# Reading a Helical Binder Against PAI 1, One Mutation at a Time

The target is protease synthase and sporulation negative regulatory protein PAI 1, from Bacillales; the sequence shown may be only one domain of it.

Target sequence: MLLVVRKMEKDDVRNVREIAINSWENTYKSIIPEIIQRDFLDMAYNEVVLKNRLENSPFYIAELDGELIGFANFSNVKMDGAVELSAIYMKPGFESRGVGTMLLNRGIEELKPKRIYVSVETENTSGMNFYKARNFKFESEYDDNFNGHILKTTRLFLEQ

The binder is an 84-residue minibinder, a small protein built mostly from helices.

Starting binder sequence: MSDSERERERFLRELAELLRRIEEGGSEELFDELIRLVLQAFNFTPRRDSRELFEEIEEVMDELDSELREFVRRLFKYIFFERR

Co-folded model of the target and the binder:
């Protein structure tokens, strides 16, 4: 078994979209209504938008024996030295196997940020546990309006 | 004027011009350029400036067709505020 993290390429777009769809369904089933999930995914993970995201921001994928099993997308390093971890998702069944850590570390190694920020739904227990285990600290909590659906959101950061 | 303010002003001018061209006759190329421009703003905008930038984007869109305005609003919101 060979686990590899590499930069996303154009040929990965369809598989990344599939991972996003399945991971959202698994993670947010009881938190975000299905129709709102679909609206977000159709906007942020359609092929045109994904191609632009991979061309204009750091986007990494994880492969196990050639199969895409996870991805992470970061902002570029901002003027204040911070980056946003915009998305990190694993194919259902591959969580808690160190894949998320490898994706996070690849971004840290390449971007060398002063700080990494992430915003995670407060009710997303698996996401909260993942960041806590990697020493992310609490910054704030706020209500986010997600296309008419109010989500309690926790903002975390990791100092470098 | 700071570098951040200079970048924001350039972005807003480019956005206004691009949106005007789309309203006059949208094309796949123009929408691709719009997505690219939004991603550029996200990737370089300090977090503390993002709310002010979003409000300025709303001003740029003031006279646009309502469908185009809503599309741009959702594109920015979903790109700037995606979560995991």
């Amino acid at each position: 078994m060979l686990l590899v993290v590499r930069k996303m390429e154009k040929d990965d777009v369809r598989n990344v979209r599939e991972i996003a769809i399945n991971s959202w369904e698994n993670t947010y089933k009881s938190i975000i209504p299905e129709i709102i999930q679909r609206d977000f995914l159709d906007m942020a993970y359609n092929e045109v938008v994904l191609k632009n995201r991979l061309e204009n921001s750091p986007f990494y994928i994880a492969e196990l024996d050639g199969e895409l099993i996870g991805f992470a997308n970061f902002s570029n390093v901002k003027m204040d030295g911070a980056v946003e971890l915009s998305a990190i998702y694993m194919k259902p069944g591959f969580e808690s196997r160190g894949v998320g850590t490898m994706l996070l570390n690849r971004g840290i190694e390449e971007l060398k940020p002063k700080r990494i920020y992430v915003s995670v739904e407060t009710e997303n227990t698996s996401g909260m546990n993942f960041y806590k285990a990697r020493n992310f600290k609490f910054e704030s909590e706020y209500d986010d309006n997600f296309n008419g659906h109010i989500l309690k959101t926790t903002r975390l950061f990791l100092e470098q | 004027m700071s570098d951040s303010e200079r970048e924001r002003e350039r972005f807003l001018r480019e956005l206004a011009e691009l949106l005007r061209r789309i309203e006059e006759g949208g094309s796949e190329e123009l929408f691709d350029e719009l997505i690219r421009l939004v991603l550029q703003a996200f990737n370089f905008t300090p977090r503390r400036d993002s709310r002010e930038l979003f409000e300025e984007i709303e001003e740029v869109m003031d006279e646009l067709d309502s469908e185009l305005r809503e599309f741009v609003r959702r594109l920015f919101k979903y790109i700037f505020f995606e979560r995991r």

The site on the target combines helices spanning Trp24 to Asn56, a loop from Ser75 to Met79, and strands that include Glu84 to Tyr89, Tyr117 to Glu121 and Tyr142 to Arg155. It mixes greasy spots such as Phe40 and Met43 with charged ones such as Asp39, Asp80, Asp144 and Arg155.

At the start, the binder's helix 2 lays Ile35, Leu39 and Phe42 against this surface, while its helix 4 brings Phe71, Arg74 and Tyr78 to the target's Met43 and Asp39.

Both the structures and the outcomes here are computed, not measured in a laboratory. Each round tests one mutation on the parent sequence, meaning the best design so far. Try to answer each question before reading on.

## The tail, and the edge of helix 3

Q: Round 1 changes the binder's last residue. How would binding to the target shift if the binder took on R84N?

A: It would probably strengthen, so R84N joins the parent sequence. Arg84 only grazes the target's Tyr28, Tyr89, Ser119 and Val120. Asn84 is predicted to hydrogen-bond through its side chain to the backbone of Leu85 and Ser86, and through its own backbone to Tyr28 and Glu121. A short polar side chain probably suits this exposed strand backbone better than a long charged one.

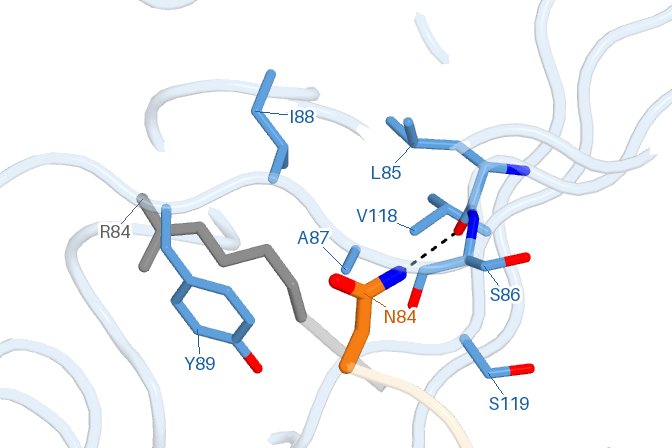
R84N, with the old side chain in gray, the new one in orange and target residues in blue, including Leu85, Ser86 and Ser119. These views use one predicted model apiece and draw its polar contacts as dashes; the discussion ignores those that don't recur across predictions.

Q: Round 2 moves to helix 3. Categorise R48M: affinity-enhancing, affinity-reducing, or affinity-neutral.

A: Affinity-neutral, by prediction, and the parent sequence stays as it is. Arg48 has only a slight contact with the target's Asp80, and Met48 has no lasting one. With so little contact to begin with, there is probably little to lose.

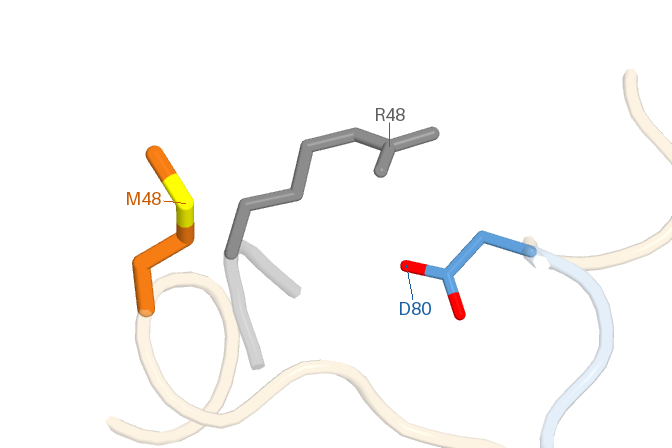
R48M beside the target's Asp80.

## Helix 2 and helix 4 against the target's helices

Q: Round 3 takes an acidic residue on helix 2. If D32L were adopted, would it be worth keeping for binding purposes?

A: No, predicted binding declines sharply with it, and the mutation is dropped. Asp32 hydrogen-bonds to the target's Asn52. With Leu32 the model finds no pose it trusts, so there are no new contacts to read. Losing a polar, charged group beside polar Asn52 is a likely reason.

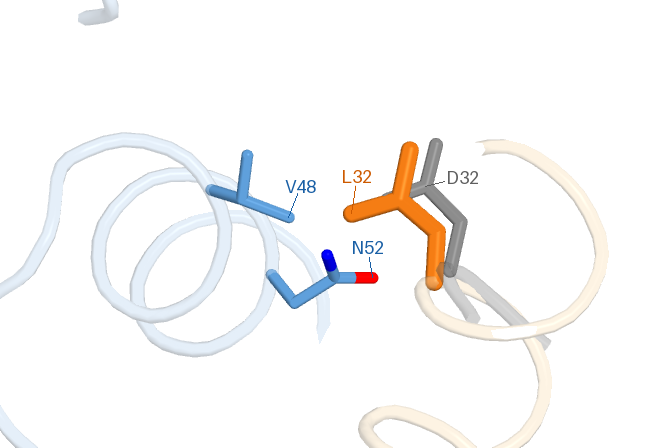
D32L laid onto the earlier design's pose, near the target's Val48 and Asn52.

Q: In round 4, on helix 4, what happens to binding if we go with R74A?

A: Binding gets much weaker, the model predicts, and the parent sequence is unchanged. Arg74 forms a salt bridge with the target's Asp39 and rests against Met43. Alanine has no charge and little reach, so it probably can't replace either contact. The prediction offers no reliable pose for it.

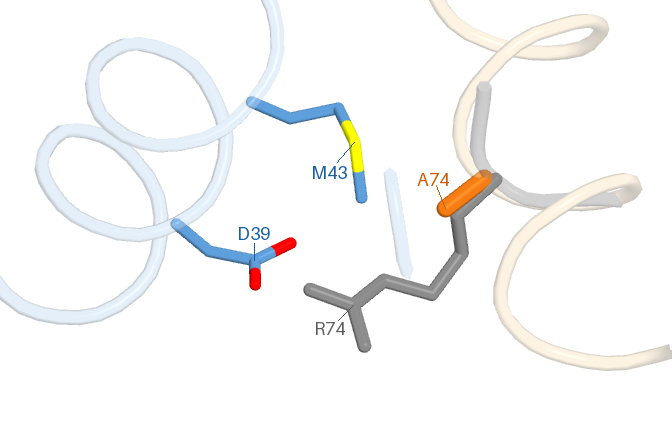
R74A laid onto the earlier design's pose, with the target's Asp39 and Met43.

Q: Round 5 returns to position 32. How would binding shift if the binder took on D32H?

A: It would likely weaken, again by a wide margin, so Asp32 stays. Unlike leucine, histidine can form hydrogen bonds, yet the model still can't place the complex with confidence. What both replacements lack is aspartate's negative charge, which may matter here, though the contacts don't settle it.

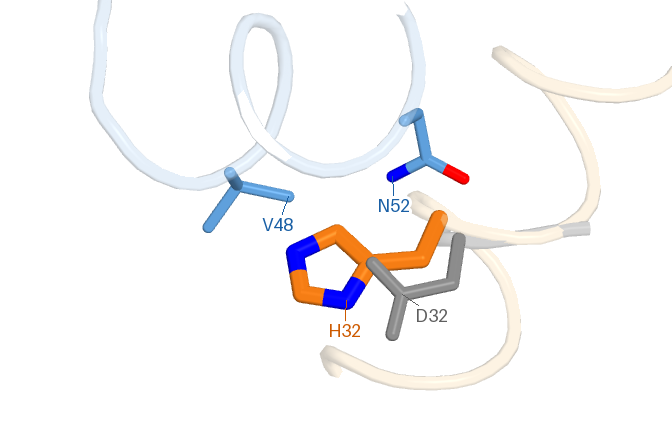
D32H laid onto the earlier design's pose, near the target's Val48 and Asn52.

## Helix 2 and the turn that follows it

Q: Round 6 trades an aromatic residue for a smaller greasy one. Categorise F42I: affinity-enhancing, affinity-reducing, or affinity-neutral.

A: Affinity-neutral, by prediction, and Phe42 is retained. Phe42 leans on the target's Ser75 and Glu84, and its backbone hydrogen-bonds to Lys78. Ile42 touches Ser75 and Lys78 only lightly. Elsewhere, the binder's Lys77 and Ile79 gain contacts with Phe146 and Val49, which may offset the loss.

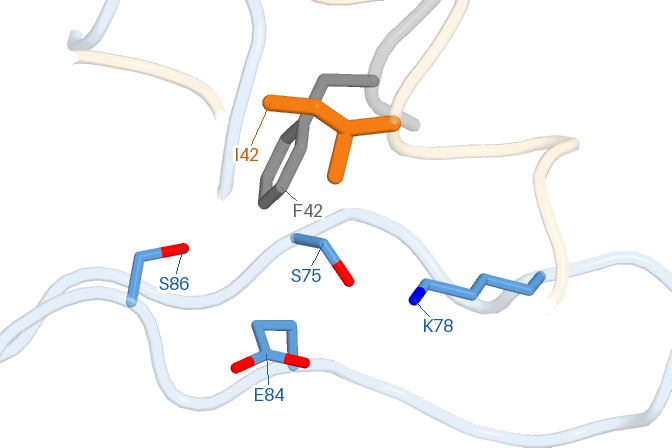
F42I with the target's Ser75, Lys78, Glu84 and Ser86.

Q: If I35V were adopted in round 7, would it be worth keeping for binding purposes?

A: Not especially; predicted binding barely changes, and Ile35 remains. Both side chains sit against the target's Val49 and Asn52. Valine is only slightly smaller and just as greasy, which probably explains the tie.

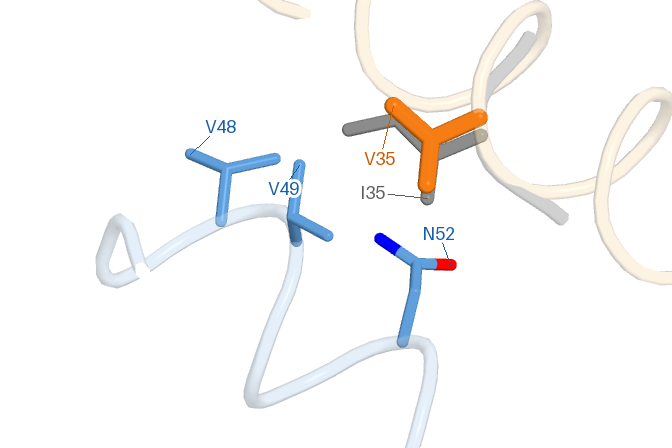
I35V against the target's Val48, Val49 and Asn52.

Q: Round 8 reaches the loop after helix 2. What happens to binding if we go with T45K?

A: Binding gets far weaker in the prediction, so Thr45 stays. Its recorded contact is a hydrogen bond from its backbone to the target's Lys78. Lys45 leaves the model without a dependable pose. Placing a second positive charge near Lys78 is a plausible cause.

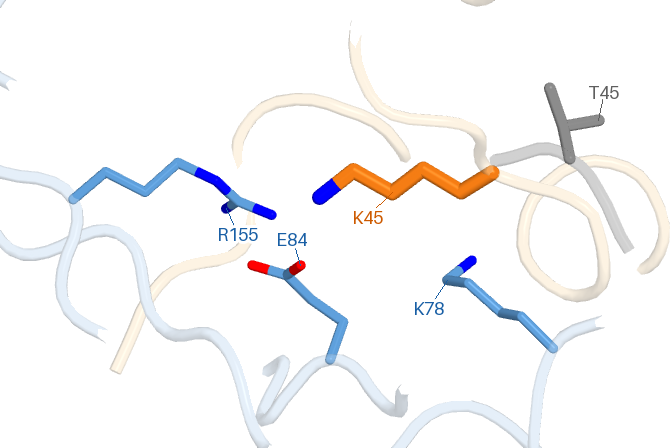
T45K laid onto the earlier design's pose, with the target's Lys78, Glu84 and Arg155.

Q: In round 9, how would binding shift if the binder took on N43R?

A: It would likely weaken, and heavily, so the parent sequence keeps Asn43. That side chain hydrogen-bonds to the backbone of the target's Asn56 and Asn76 and also rests on Asn76. Arginine is much larger and charged, so it probably doesn't fit the same space. No trustworthy pose emerges.

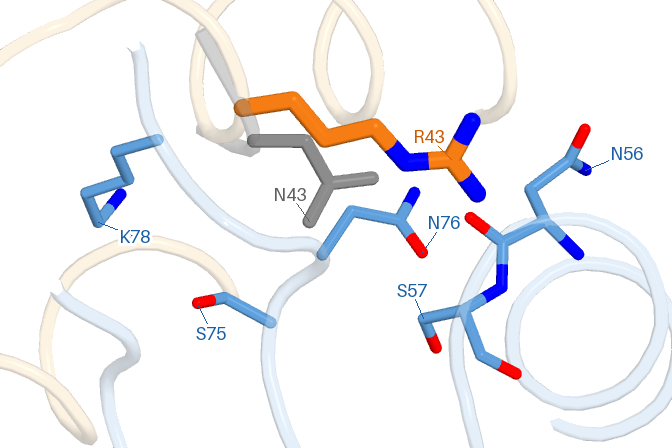
N43R laid onto the earlier design's pose, with the target's Asn56, Ser57, Ser75, Asn76 and Lys78.

## From helix 3 to the outer contacts

Q: Round 10 revisits position 48. Categorise R48Y: affinity-enhancing, affinity-reducing, or affinity-neutral.

A: Affinity-neutral, by prediction, and Arg48 is kept. Tyrosine touches the target's Asp80 as lightly as arginine does. Some neighbouring contacts fade, among them the Phe42 backbone hydrogen bond to Lys78, without a clear cost. As with methionine, the position seems tolerant.

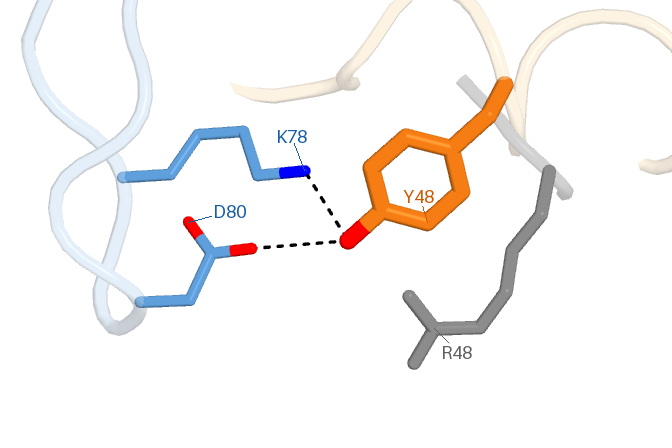
R48Y with the target's Lys78 and Asp80.

Q: Round 11 turns to helix 4. If Y78L were adopted, would it be worth keeping for binding purposes?

A: No, predicted binding falls steeply with it, and Tyr78 stays. Tyr78 hydrogen-bonds to the target's Asp39 and Asn147 while lying against Phe40, Met43 and Phe146. Leucine is greasy but has neither the hydroxyl nor the aromatic ring, so it probably can't do both jobs. The model reaches no firm pose.

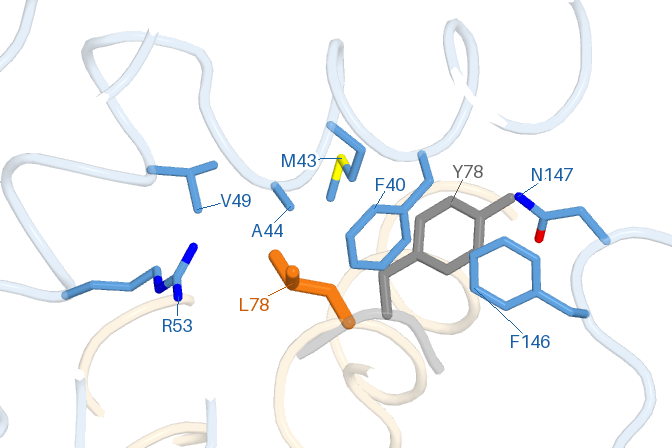
Y78L with the target's Phe40, Met43, Ala44, Val49, Arg53, Phe146 and Asn147.

Q: Round 12 tests the next-to-last residue. What happens to binding if we go with R83M?

A: Nothing really; it's predicted to stay roughly unchanged, and Arg83 is retained. In this parent sequence Arg83 only skims the target's Ser86, Tyr89 and Ser119. Met83 gains a backbone hydrogen bond to Ser86, while Lys77 and Asn84 each lose a hydrogen bond elsewhere. These small exchanges may cancel out.

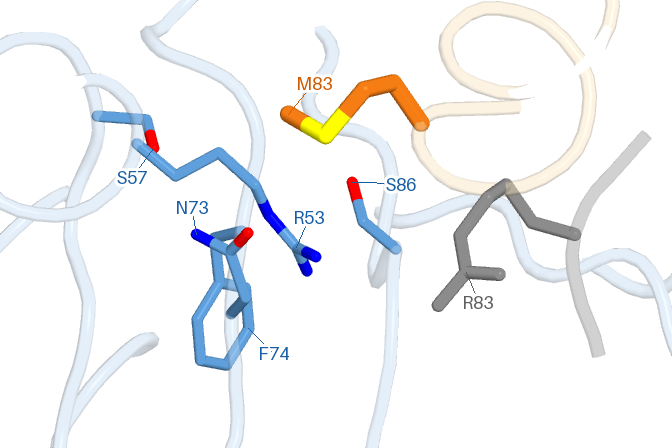
R83M, with the old binder laid onto the new pose, near the target's Arg53, Ser57, Asn73, Phe74 and Ser86.

Q: Round 13 goes to helix 1. How would binding shift if the binder took on D3N?

A: It would probably weaken, so Asp3 stays. Both Asp3 and Asn3 make only a glancing contact with the target's Met79, so the site itself explains little. The modelled complex also loses the salt bridge from Lys77 to Asp144, but why a distant change should do that is unclear.

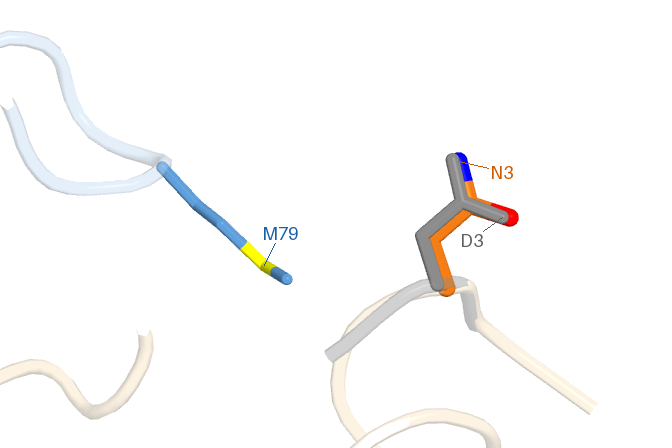
D3N beside the target's Met79.

## Helix 4 and the tail beside the strands

Q: Round 14 stays near Asp144. Categorise K77H: affinity-enhancing, affinity-reducing, or affinity-neutral.

A: Affinity-enhancing, by a large predicted margin, and K77H joins the parent sequence. Lys77 has a salt bridge with the target's Asp144 and a hydrogen bond to the backbone of Asn145. His77 keeps only a hydrogen bond to Asp144. Histidine's aromatic ring may suit this spot, but the contacts don't account for so large a gain.

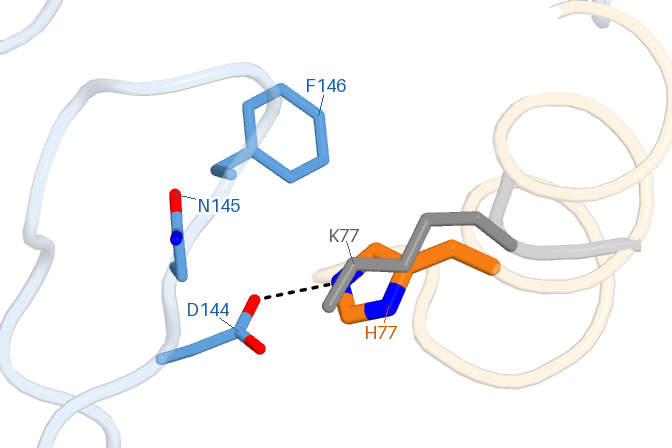
K77H with the target's Asp144, Asn145 and Phe146.

Q: If R83D were adopted in round 15, would it be worth keeping for binding purposes?

A: No, predicted binding drops severely with it, and Arg83 stays. In the new parent sequence Arg83 is well engaged: it forms salt bridges with the target's Glu121 and Asp144, hydrogen-bonds to Thr153 and rests on Trp24 and Leu151. Aspartate puts a negative charge beside two others, which probably repels. No credible pose results.

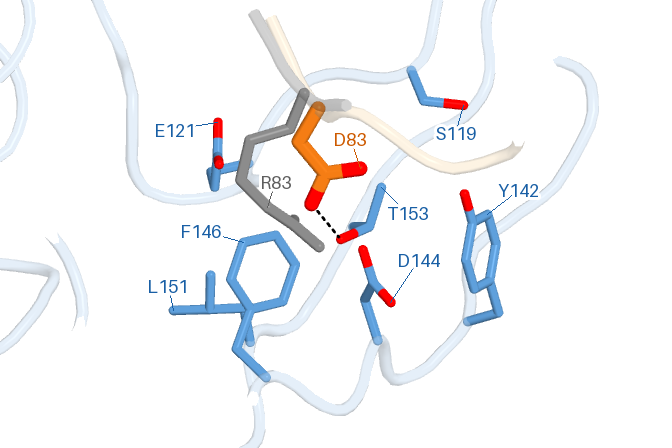
R83D with the target's Ser119, Glu121, Tyr142, Asp144, Phe146, Leu151 and Thr153.

Q: Round 16 puts arginine back at the tail. What happens to binding if we go with N84R?

A: Binding gets much weaker, the model predicts, so Asn84 stays. Its side chain hydrogen-bonds to the backbone of the target's Leu85, Ser86 and Ile88. Arg84 keeps a hydrogen bond to Tyr28 and rests on Val120 and Tyr131, but loses that backbone network. As in round 1, the smaller polar side chain appears to fit better.

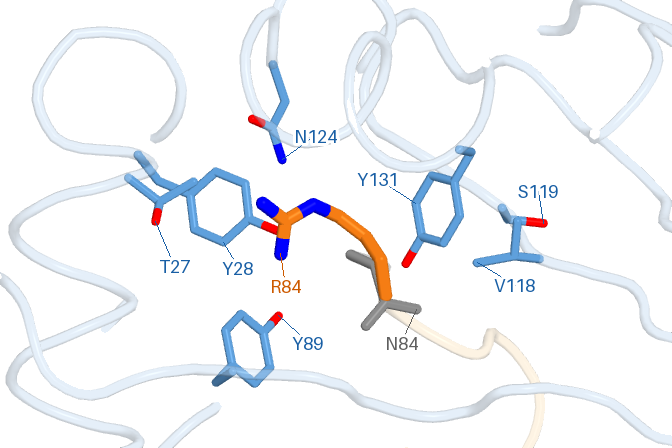
N84R with the target's Thr27, Tyr28, Tyr89, Val118, Ser119, Asn124 and Tyr131.

Q: Round 17 returns to helix 2. How would binding shift if the binder took on R36L?

A: It would likely weaken, by a wide margin, and Arg36 is kept. Arg36 has just a light touch on the target's Asn52 and Asn56, whereas Leu36 sits more firmly on Asn52. However, the Asp32 hydrogen bond to Asn52 disappears. A greasy side chain probably suits these polar neighbours poorly, though that hardly explains the full drop.

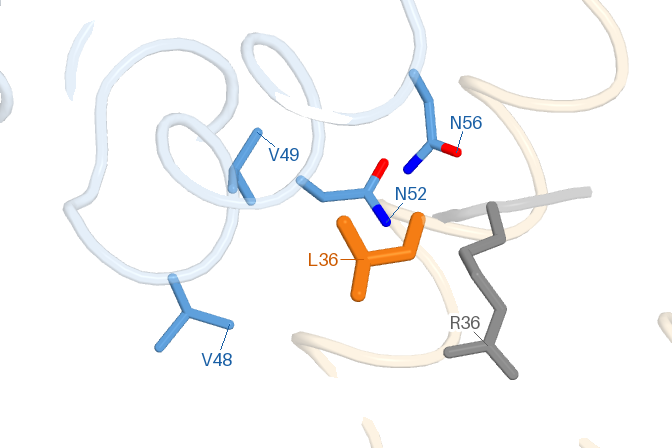
R36L with the target's Val48, Val49, Asn52 and Asn56.

Q: Round 18 looks at the start of helix 3. Categorise R47S: affinity-enhancing, affinity-reducing, or affinity-neutral.

A: Affinity-enhancing, by prediction, and R47S enters the parent sequence. Arg47 has a salt bridge with the target's Glu84 and hydrogen bonds to Ser119 and Tyr142, but it also crowds Arg155, which carries the same charge. Ser47 gives up those bonds and hydrogen-bonds to Arg155 instead. Relief from that repulsion is the likely gain.

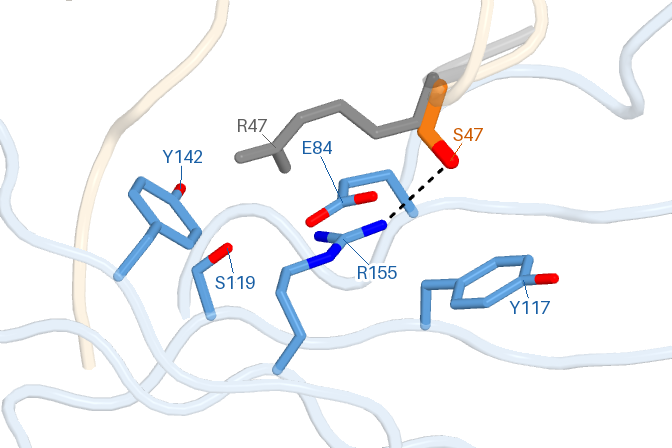
R47S with the target's Glu84, Tyr117, Ser119, Tyr142 and Arg155.

## The best design

The best design carries R84N, K77H and R47S, and is predicted to bind far better than the starting one.

Final binder sequence: MSDSERERERFLRELAELLRRIEEGGSEELFDELIRLVLQAFNFTPSRDSRELFEEIEEVMDELDSELREFVRRLFHYIFFERN

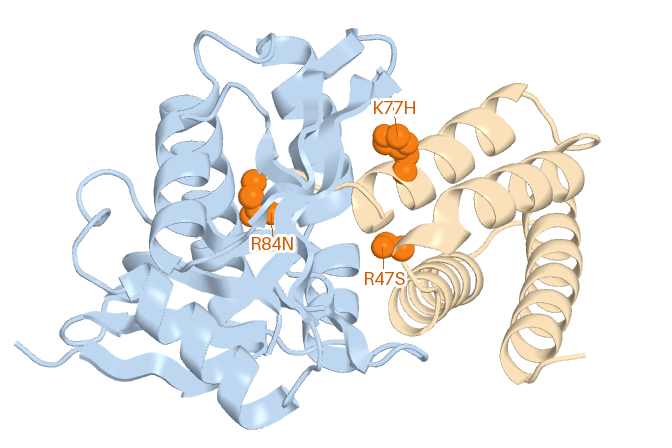
The whole final complex, with the target in pale blue, the binder in pale orange and the side chains that differ from the start as orange spheres.

## What this target wants from a binder

The predictions favor a binder that matches charge and size closely. On helix 2, they favor an acid at position 32 near the target's Asn52, and a compact asparagine at 43 to meet the backbone of Asn56 and Asn76. Greasy side chains suit 35 and 42, where modest changes in size are tolerated. Leucine at 36 is best avoided.

On helix 4, Arg74 answers Asp39, and Tyr78 supplies both an aromatic ring and a hydroxyl. Histidine is favored over lysine at 77, for reasons the contacts leave open.

Along the strands, a small polar residue is favored at 47, beside Arg155, and asparagine at 84, against exposed backbone. Position 83 should not be acidic, given Glu121 and Asp144; methionine is neutral there, but was tried only before K77H. Lysine at 45, near Lys78, is also disfavored, while position 48 accepts several side chains.